# A nanobody against a Piscirickettsiaceae sulfurtransferase

The nanobody covered a mostly helical surface on a sulfurtransferase from a Piscirickettsiaceae bacterium, where aliphatic and aromatic side chains lay among charged ones. Nothing was measured in the lab: all structures and effects came from computational prediction.

Target sequence: MDISEIELDEYGFMKNHLQWSKAIGQALAKKDEIELTQAHWDIILFMQAYYDQYNHQPNARLFGQAIKKSLGAEKGSSIYLYKLFPDGPLKLANKYAGLPIPPSCI

Starting nanobody: QVQLVESGGGLVQAGGSLRLSCVVSGSTVSDNSFGWYRQAPGKQRELVAAILKSGRTFYVDSVKGRFTISKDNAKKTVYLQMNSLKPEDTADYFCNLLAPPGGEEPVWGQGTQVTVSS

This is the structural model for those sequences.
């Protein structure tokens, strides 16, 4: 996937999330040297479903709590999420989901 | 409280097809996003397909082109059409909400077993 044609904001996040595809998410993660596994996709798709349903992102505390309710306590734990997304789970999950940078991450 | 009841599993030979059903009660299909998950013995439950509230769908690479997720709002049912089944698709299949409202716990049904023989 050539992402050079995708408009990114100053933080490297997609400007138009309607252009998102799984291949674009993989390409964004590859630029961060993260290889997306099924465990990553569970969290990324959760974030997309959340944004589709509520039209905003949770803050970092609510992010883990919402994942616990959706995917179980282990997957919502800080240790699990930071292992998948070392630079910040809320930030990176939204980046690879093609969603706007969460305000709490600026 | 939302309840989800899976059905449609069974034993099938490789190359065969099955259609799984997930009947939703206590809420509407049109107001929620849903996923089909599977869990093989000794492995963690994994998402295989999702359908968002907006109708957008997603598939893991191992099932893309073979599985189709869909919904029928009037029947309050989410479907998983599984074609070209392989032995590695053998698992218990579950449906659930992707981003449940601020409720307490995830609501998992009993699932439906799919066994694909070679």
């Amino acid at each position: 996937m050539d992402i050079s044609e995708i408009e990114l904001d100053e933080y490297g996040f997609m400007k138009n999330h309607l252009q998102w595809s799984k291949a674009i998410g993989q390409a964004l993660a590859k630029k961060d040297e993260i290889e997306l596994t099924q465990a990553h996709w569970d969290i990324i798709l959760f974030m997309q479903a959340y944004y589709d349903q509520y039209n905003h992102q949770p803050n970092a505390r609510l992010f883990g709590q919402a994942i616990k309710k959706s995917l179980g306590a282990e997957k919502g734990s800080s240790i699990y999420l930071y292992k998948l997304f070392p630079d910040g789970p809320l930030k990176l999950a939204n980046k690879y989901a093609g969603l706007p940078i969460p305000p709490s991450c600026i | 409280q939302v309840q989800l009841v899976e059905s449609g599993g069974g034993l099938v030979q490789a190359g065969g097809s099955l259609r799984l059903s997930c009947v939703v009660s206590g809420s509407t299909v049109s107001d929620n996003s849903f996923g089909w998950y599977r869990q093989a013995p000794g492995k963690q439950r994994e998402l295989v397909a999702a359908i968002l509230k907006s109708g957008r769908t997603f598939y893991v690479d191992s099932v893309k082109g073979r599985f189709t997720i869909s919904k029928d709002n009037a029947k309050k049912t989410v479907y998983l059409q599984m074609n070209s089944l392989k032995p590695e698709d053998t698992a218990d299949y579950f449906c659930n909400l992707l981003a449940p409202p601020g409720g307490e716990e995830p609501v998992w049904g009993q699932g439906t077993q799919v066994t694909v023989s070679s």

Numbering is sequential along each chain, not an antibody scheme. In the starting model, CDR2 lay against target Leu45, Ala49 and Asp52, while CDR3 reached from target Ala49 to Lys69 and Ser70. Each mutant was made from, and compared with, the best design so far, called the template. All replacements were in the binder.

## The loops around target Asp52 and Lys69

Together, p.Ser33Leu, p.Glu104Arg and p.Pro106Ala greatly weakened predicted binding. In the template, binder Ser33 in CDR1 grazed target Ala49, Asp52 and Gln53, while in CDR3 Glu104 grazed target Lys69 and Pro106 rested on it. The mutant could not be placed reliably. Crowding by leucine or repulsion between arginine and lysine may have contributed.

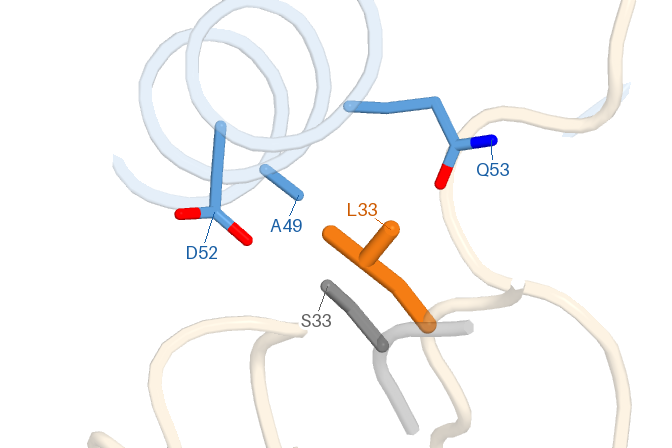
The p.Ser33Leu site near target Ala49, Asp52 and Gln53, with the old side chain gray, the new one orange and target residues blue. Throughout, dashed lines are the polar contacts of just the one model drawn; the description keeps to bonds found in a majority of the models.

For p.Leu52Val, p.Ser54Asp and p.Phe58Leu, all in CDR2, predicted binding went down. Binder Leu52 had lain against target Ala49 and Asp52, and Phe58 against target Leu45. Binder Ser54 had hydrogen-bonded to target Asp52 through backbone and side chain. No dependable pose emerged, perhaps because smaller side chains covered less surface or the new aspartate faced a like charge.

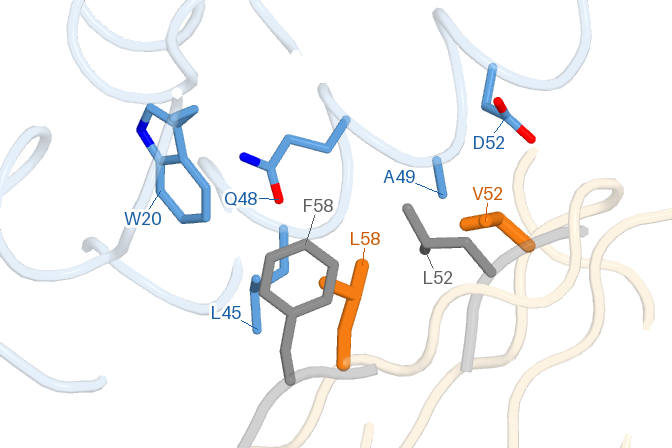
Replacements p.Phe58Leu and p.Leu52Val with target Leu45, Gln48, Ala49 and Asp52.

With p.Lys53Asp, p.Ser54Gln and p.Gly103Ser, modelled binding came out far weaker than for the template. Binder Lys53 and Ser54 had hydrogen-bonded to target Asp52, and the Gly103 backbone to target Lys69. The pose was again uncertain. Reversing the charge beside the target aspartate or losing the compact serine could explain the drop.

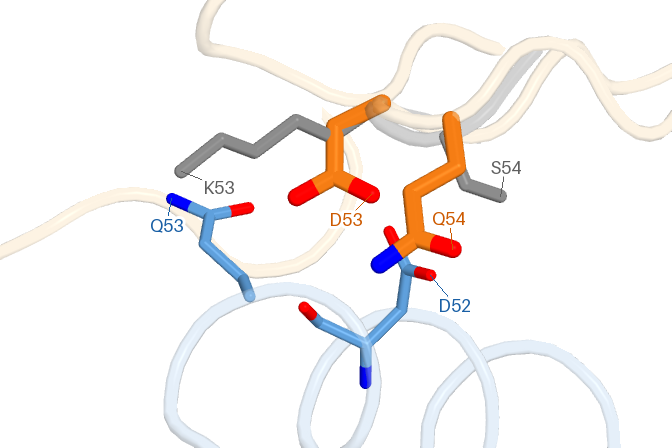
Replacements p.Ser54Gln and p.Lys53Asp by target Asp52 and Gln53, with the mutant laid onto the template's pose.

## CDR3 at target Tyr50 and Tyr54

On its own, p.Pro101Leu left predicted binding essentially unchanged. Binder Pro101 had only brushed target Tyr54, whereas leucine lay against target Tyr50 and Tyr54 and formed a backbone hydrogen bond to the latter. The added contacts brought no clear benefit, and the template stayed.

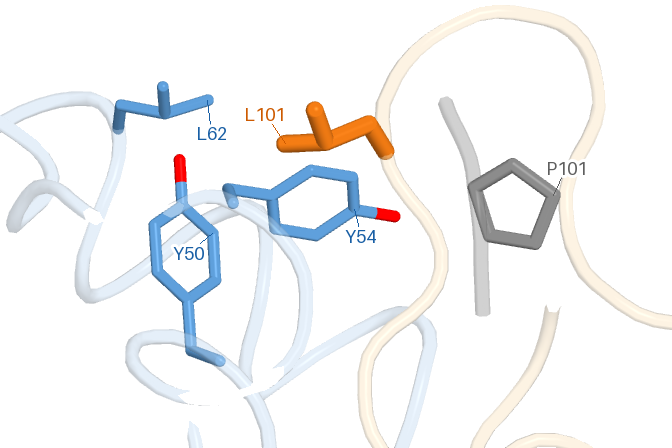
Replacement p.Pro101Leu with target Tyr50, Tyr54 and Leu62.

In the case of p.Ala99Val, predicted binding went up sharply. Binder Ala99 had touched target Ala49 and Tyr50 and made a backbone hydrogen bond to target Gln53. Valine lost that bond but fitted against all of these residues and target Tyr54, while binder Pro100 gained contact with target Lys69. The branched hydrophobic side chain probably filled space that alanine left open. This mutant became the template.

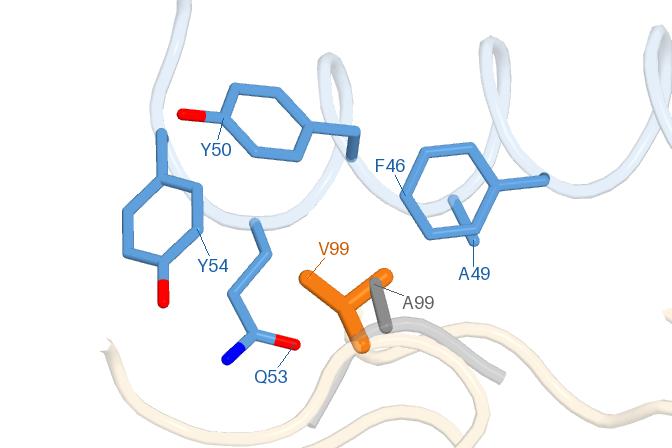
Replacement p.Ala99Val among target Phe46, Ala49, Tyr50, Gln53 and Tyr54.

With p.Lys53Arg, p.Pro101Leu and p.Glu105Gly, computed binding came out stronger than for the template. Like the lysine, binder Arg53 lay on target Gln53 and made a backbone hydrogen bond to target Asp52. Binder Leu101 settled on target Tyr54, and Gly105 brushed target Lys69 where glutamate had made no steady contact. Binder Tyr37, Leu52 and Phe58 also gained contacts, with target Leu71, Gln48 and Lys22 respectively. The nanobody seemed to sit more snugly, although no single replacement could be credited. All three were carried into the new template.

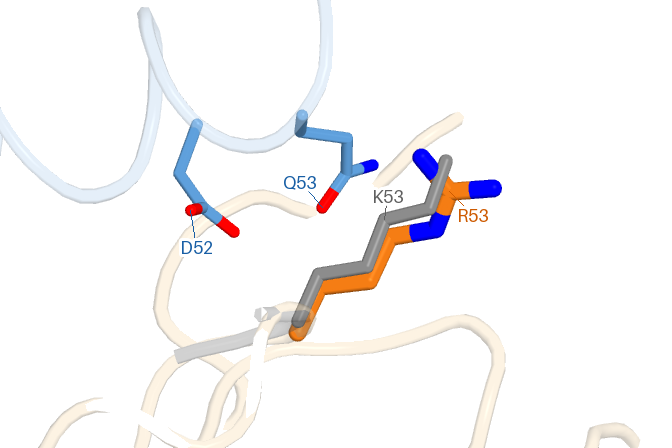
Replacement p.Lys53Arg beside target Asp52 and Gln53.

## The patch at target Lys22, Trp41 and Leu45

Combining p.Asp31Leu, p.Phe58Trp and p.Tyr59Glu weakened predicted binding. Binder Phe58 had spanned target Lys22, Trp41 and Leu45, but tryptophan kept only Leu45, suggesting that the larger ring fitted less well. Binder position 31 lost its faint contact with target Gln53, and position 59 still only skimmed target Lys22. The hydrogen bond from binder Asn96 to the target Ser70 backbone also disappeared.

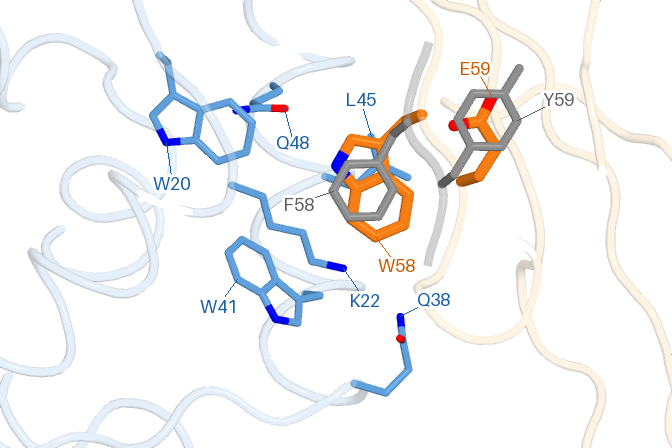
Replacements p.Phe58Trp and p.Tyr59Glu with target Lys22, Trp41, Leu45 and nearby residues.

After p.Tyr59Phe, predicted binding stayed about where it was. Either ring only skimmed target Lys22, so the hydroxyl apparently contributed little. The template was retained.

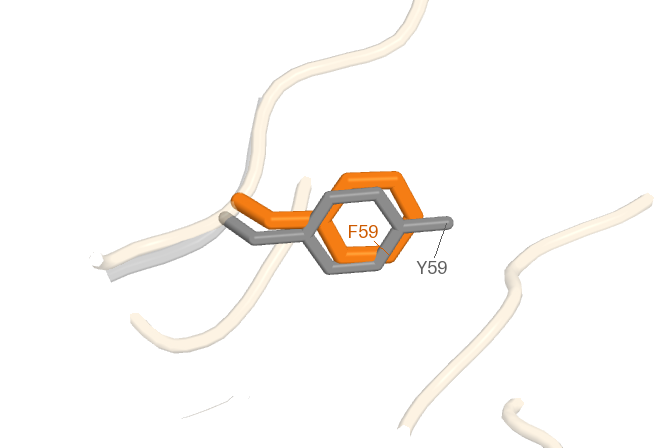
Replacement p.Tyr59Phe, with no target residue close enough to be drawn.

## CDR3 between target Tyr54 and Ser70

With p.Gly105Tyr, modelled binding came out much weaker than for the template. Where glycine had brushed target Lys69, tyrosine pressed on target Lys69 and Ser70, and new backbone hydrogen bonds formed elsewhere. However, binder Tyr37 left target Leu71, Leu101 left target Tyr54, and Asn96 lost its bond to target Ser70. Accommodating the ring seems to have displaced more valuable contacts.

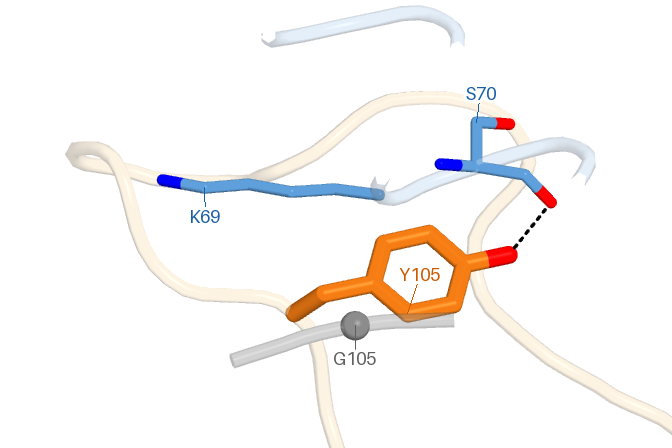
Replacement p.Gly105Tyr against target Lys69 and Ser70.

The set p.Val99Ala, p.Leu101Glu and p.Gly105Glu greatly weakened predicted binding. Binder Ala99 touched target Phe46, Ala49 and Tyr50 but gave up valine's packing on target Gln53 and Tyr54. Binder Ala99 and Glu101 made backbone hydrogen bonds to target Tyr54, while Glu105 only grazed target Lys69. The binder's Asn96 bond was lost too. The drop agreed with the earlier advantage of valine, though the glutamates may have shared in it.

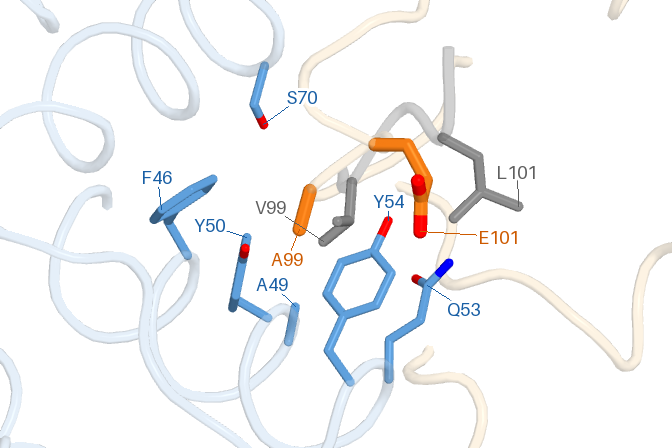
Replacements p.Val99Ala and p.Leu101Glu with target Ala49, Tyr50, Gln53, Tyr54 and nearby residues.

## CDR1 and CDR2 over target Ala49

For p.Ser33Phe, predicted binding fell steeply. Binder Ser33 had sat just within reach of target Ala49, Asp52 and Gln53, and phenylalanine left no trustworthy pose. As with the earlier mutant carrying leucine here, the likely problem was too little room.

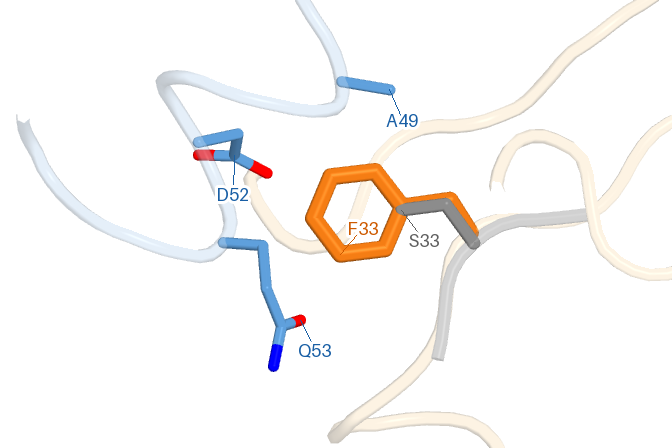
Replacement p.Ser33Phe near target Ala49, Asp52 and Gln53.

With p.Leu52Asn, p.Phe58Gly and p.Gly103Ala, computed binding came out far below the template's. Binder Asn52 kept target Ala49 and Asp52 but lost Gln48, and Gly58 hardly reached target Leu45. Binder Leu47 and Ala50 also came away from that leucine. New hydrogen bonds, including one from the binder Ala103 backbone to target Lys69, apparently could not make up for the lost hydrophobic cover.

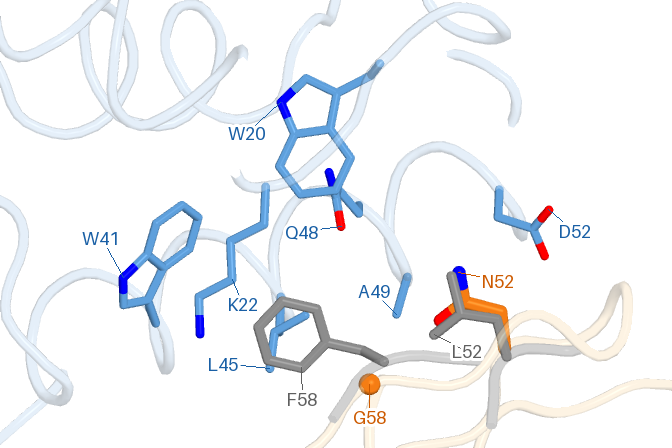
Replacements p.Leu52Asn and p.Phe58Gly with target Lys22, Trp41, Leu45, Gln48, Ala49 and Asp52.

By itself, p.Leu52Tyr greatly weakened predicted binding. Tyrosine kept leucine's contacts with target Gln48, Ala49 and Asp52 and added a hydrogen bond to Gln48. Yet binder Tyr37, Ala50 and Phe58 parted from target Leu71, Leu45 and Trp41 respectively. The larger ring may have propped the surfaces apart.

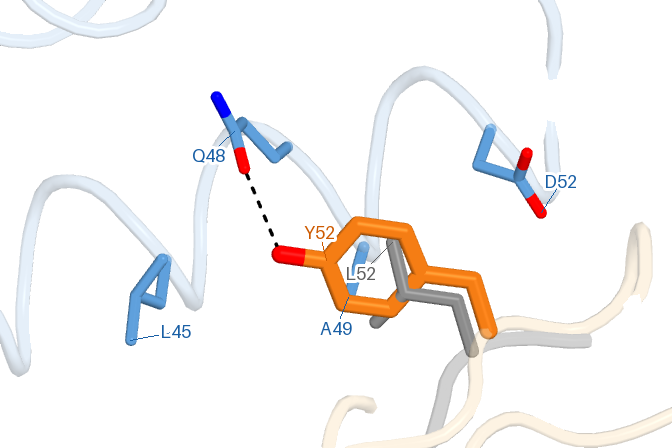
Replacement p.Leu52Tyr with target Leu45, Gln48, Ala49 and Asp52.

## The margins near target Trp20 and Ser70

After p.Ser33Leu, p.Arg56Leu and p.Leu97Asp, predicted binding dropped a long way. The original residues had made only light contacts: binder Ser33 around target Ala49, Arg56 with target Trp20, and Leu97 with target Ser70. The mutant had no reliable pose, like every mutant that enlarged binder position 33, although the other replacements could also have mattered.

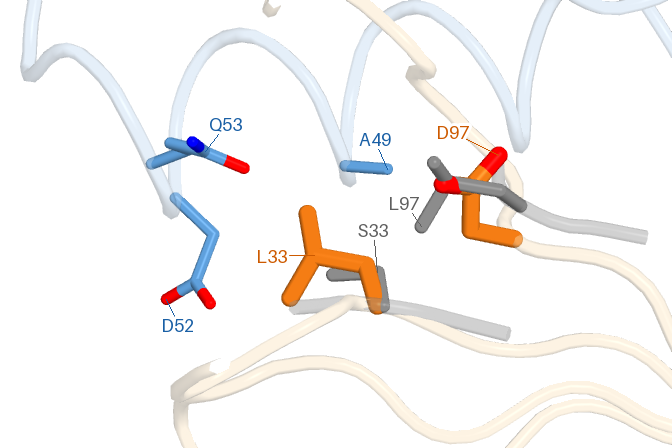
Replacements p.Ser33Leu and p.Leu97Asp with target Ala49, Asp52 and Gln53.

With p.Leu101Gly, p.Gly105Glu and p.Pro106Ala, modelled binding came out much weaker than for the template. Binder Gly101 merely brushed target Tyr54, Ala106 lost proline's contact with target Gly72, and Glu105 stayed marginal to target Lys69. Binder Pro100 found new contacts, but the Asn96 bond to target Ser70 broke. Removing leucine and proline plausibly loosened CDR3.

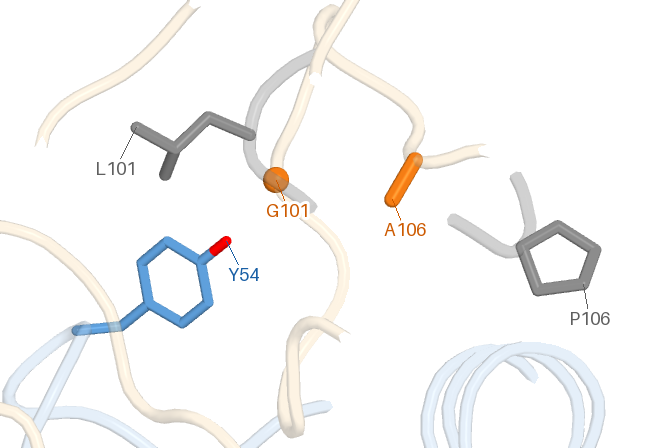
Replacements p.Pro106Ala and p.Leu101Gly with target Tyr54, the old binder laid onto the new pose.

In combination, p.Arg53Asn, p.Arg56Trp and p.Val107Tyr greatly weakened predicted binding. Binder Asn53 kept the backbone bond to target Asp52 but no longer lay on target Gln53. Neither new aromatic made a steady contact, whereas binder Arg56 and Val107 had grazed target Trp20 and Lys69. Binder Asn96 and Pro106 also let go of target Ser70 and Gly72. Losing positive charge near target Asp52 may have added to the cost.

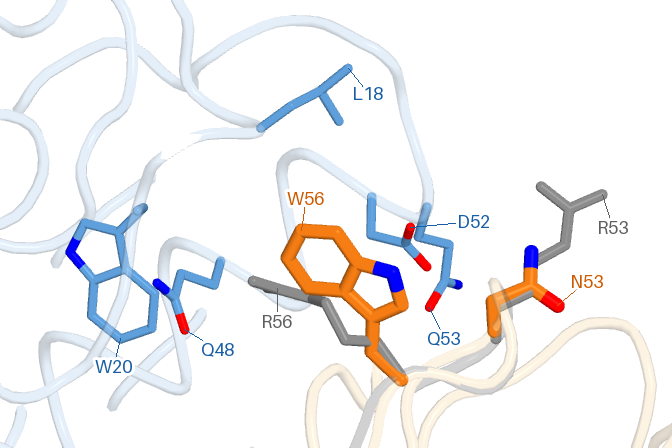
Replacements p.Arg53Asn and p.Arg56Trp with target Trp20, Gln48, Asp52 and Gln53.

## What the target wants from a binder

The best design carried p.Lys53Arg, p.Ala99Val, p.Pro101Leu and p.Glu105Gly. Its interface was modelled with confidence, and its predicted binding was far stronger than that of the starting nanobody.

Final nanobody: QVQLVESGGGLVQAGGSLRLSCVVSGSTVSDNSFGWYRQAPGKQRELVAAILRSGRTFYVDSVKGRFTISKDNAKKTVYLQMNSLKPEDTADYFCNLLVPLGGEGPVWGQGTQVTVSS

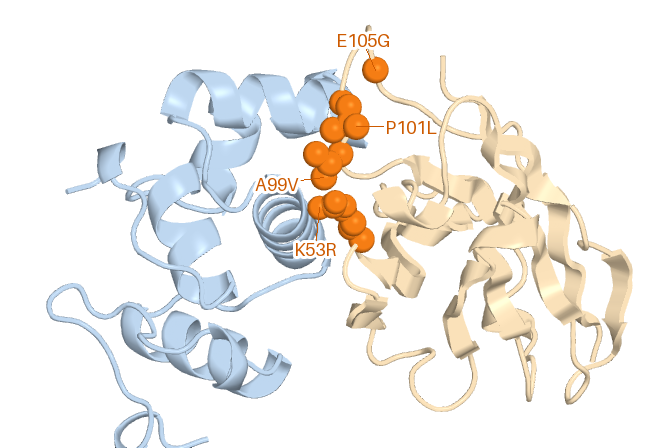
The final complex, with the target pale blue, the binder pale orange and side chains that differ from the start as orange spheres.

The predictions favored closely fitted hydrophobic side chains along the target helix running from Trp41 to Tyr54. The clearest case was binder Val99 against target Ala49, Tyr50, Gln53 and Tyr54. Binder Leu52 over target Ala49 and Phe58 over target Leu45 also outdid every alternative, though most were tried in combination.

Near target Asp52, the preferred designs had a basic residue at binder position 53 and a hydrogen-bonding serine at 54. Around target Ser70 to Gly72, they kept binder Tyr37, Asn96 and Pro106 in contact, and weaker mutants often lost the Asn96 hydrogen bond. Binder Asp61 formed a salt bridge with target Lys22 but was never varied.

The models argued against bulk at binder position 33, tyrosine at 52 or 105 and, less directly, acidic residues facing target Asp52. Extra hydrogen bonds did not rescue predicted binding when the surrounding packing was lost.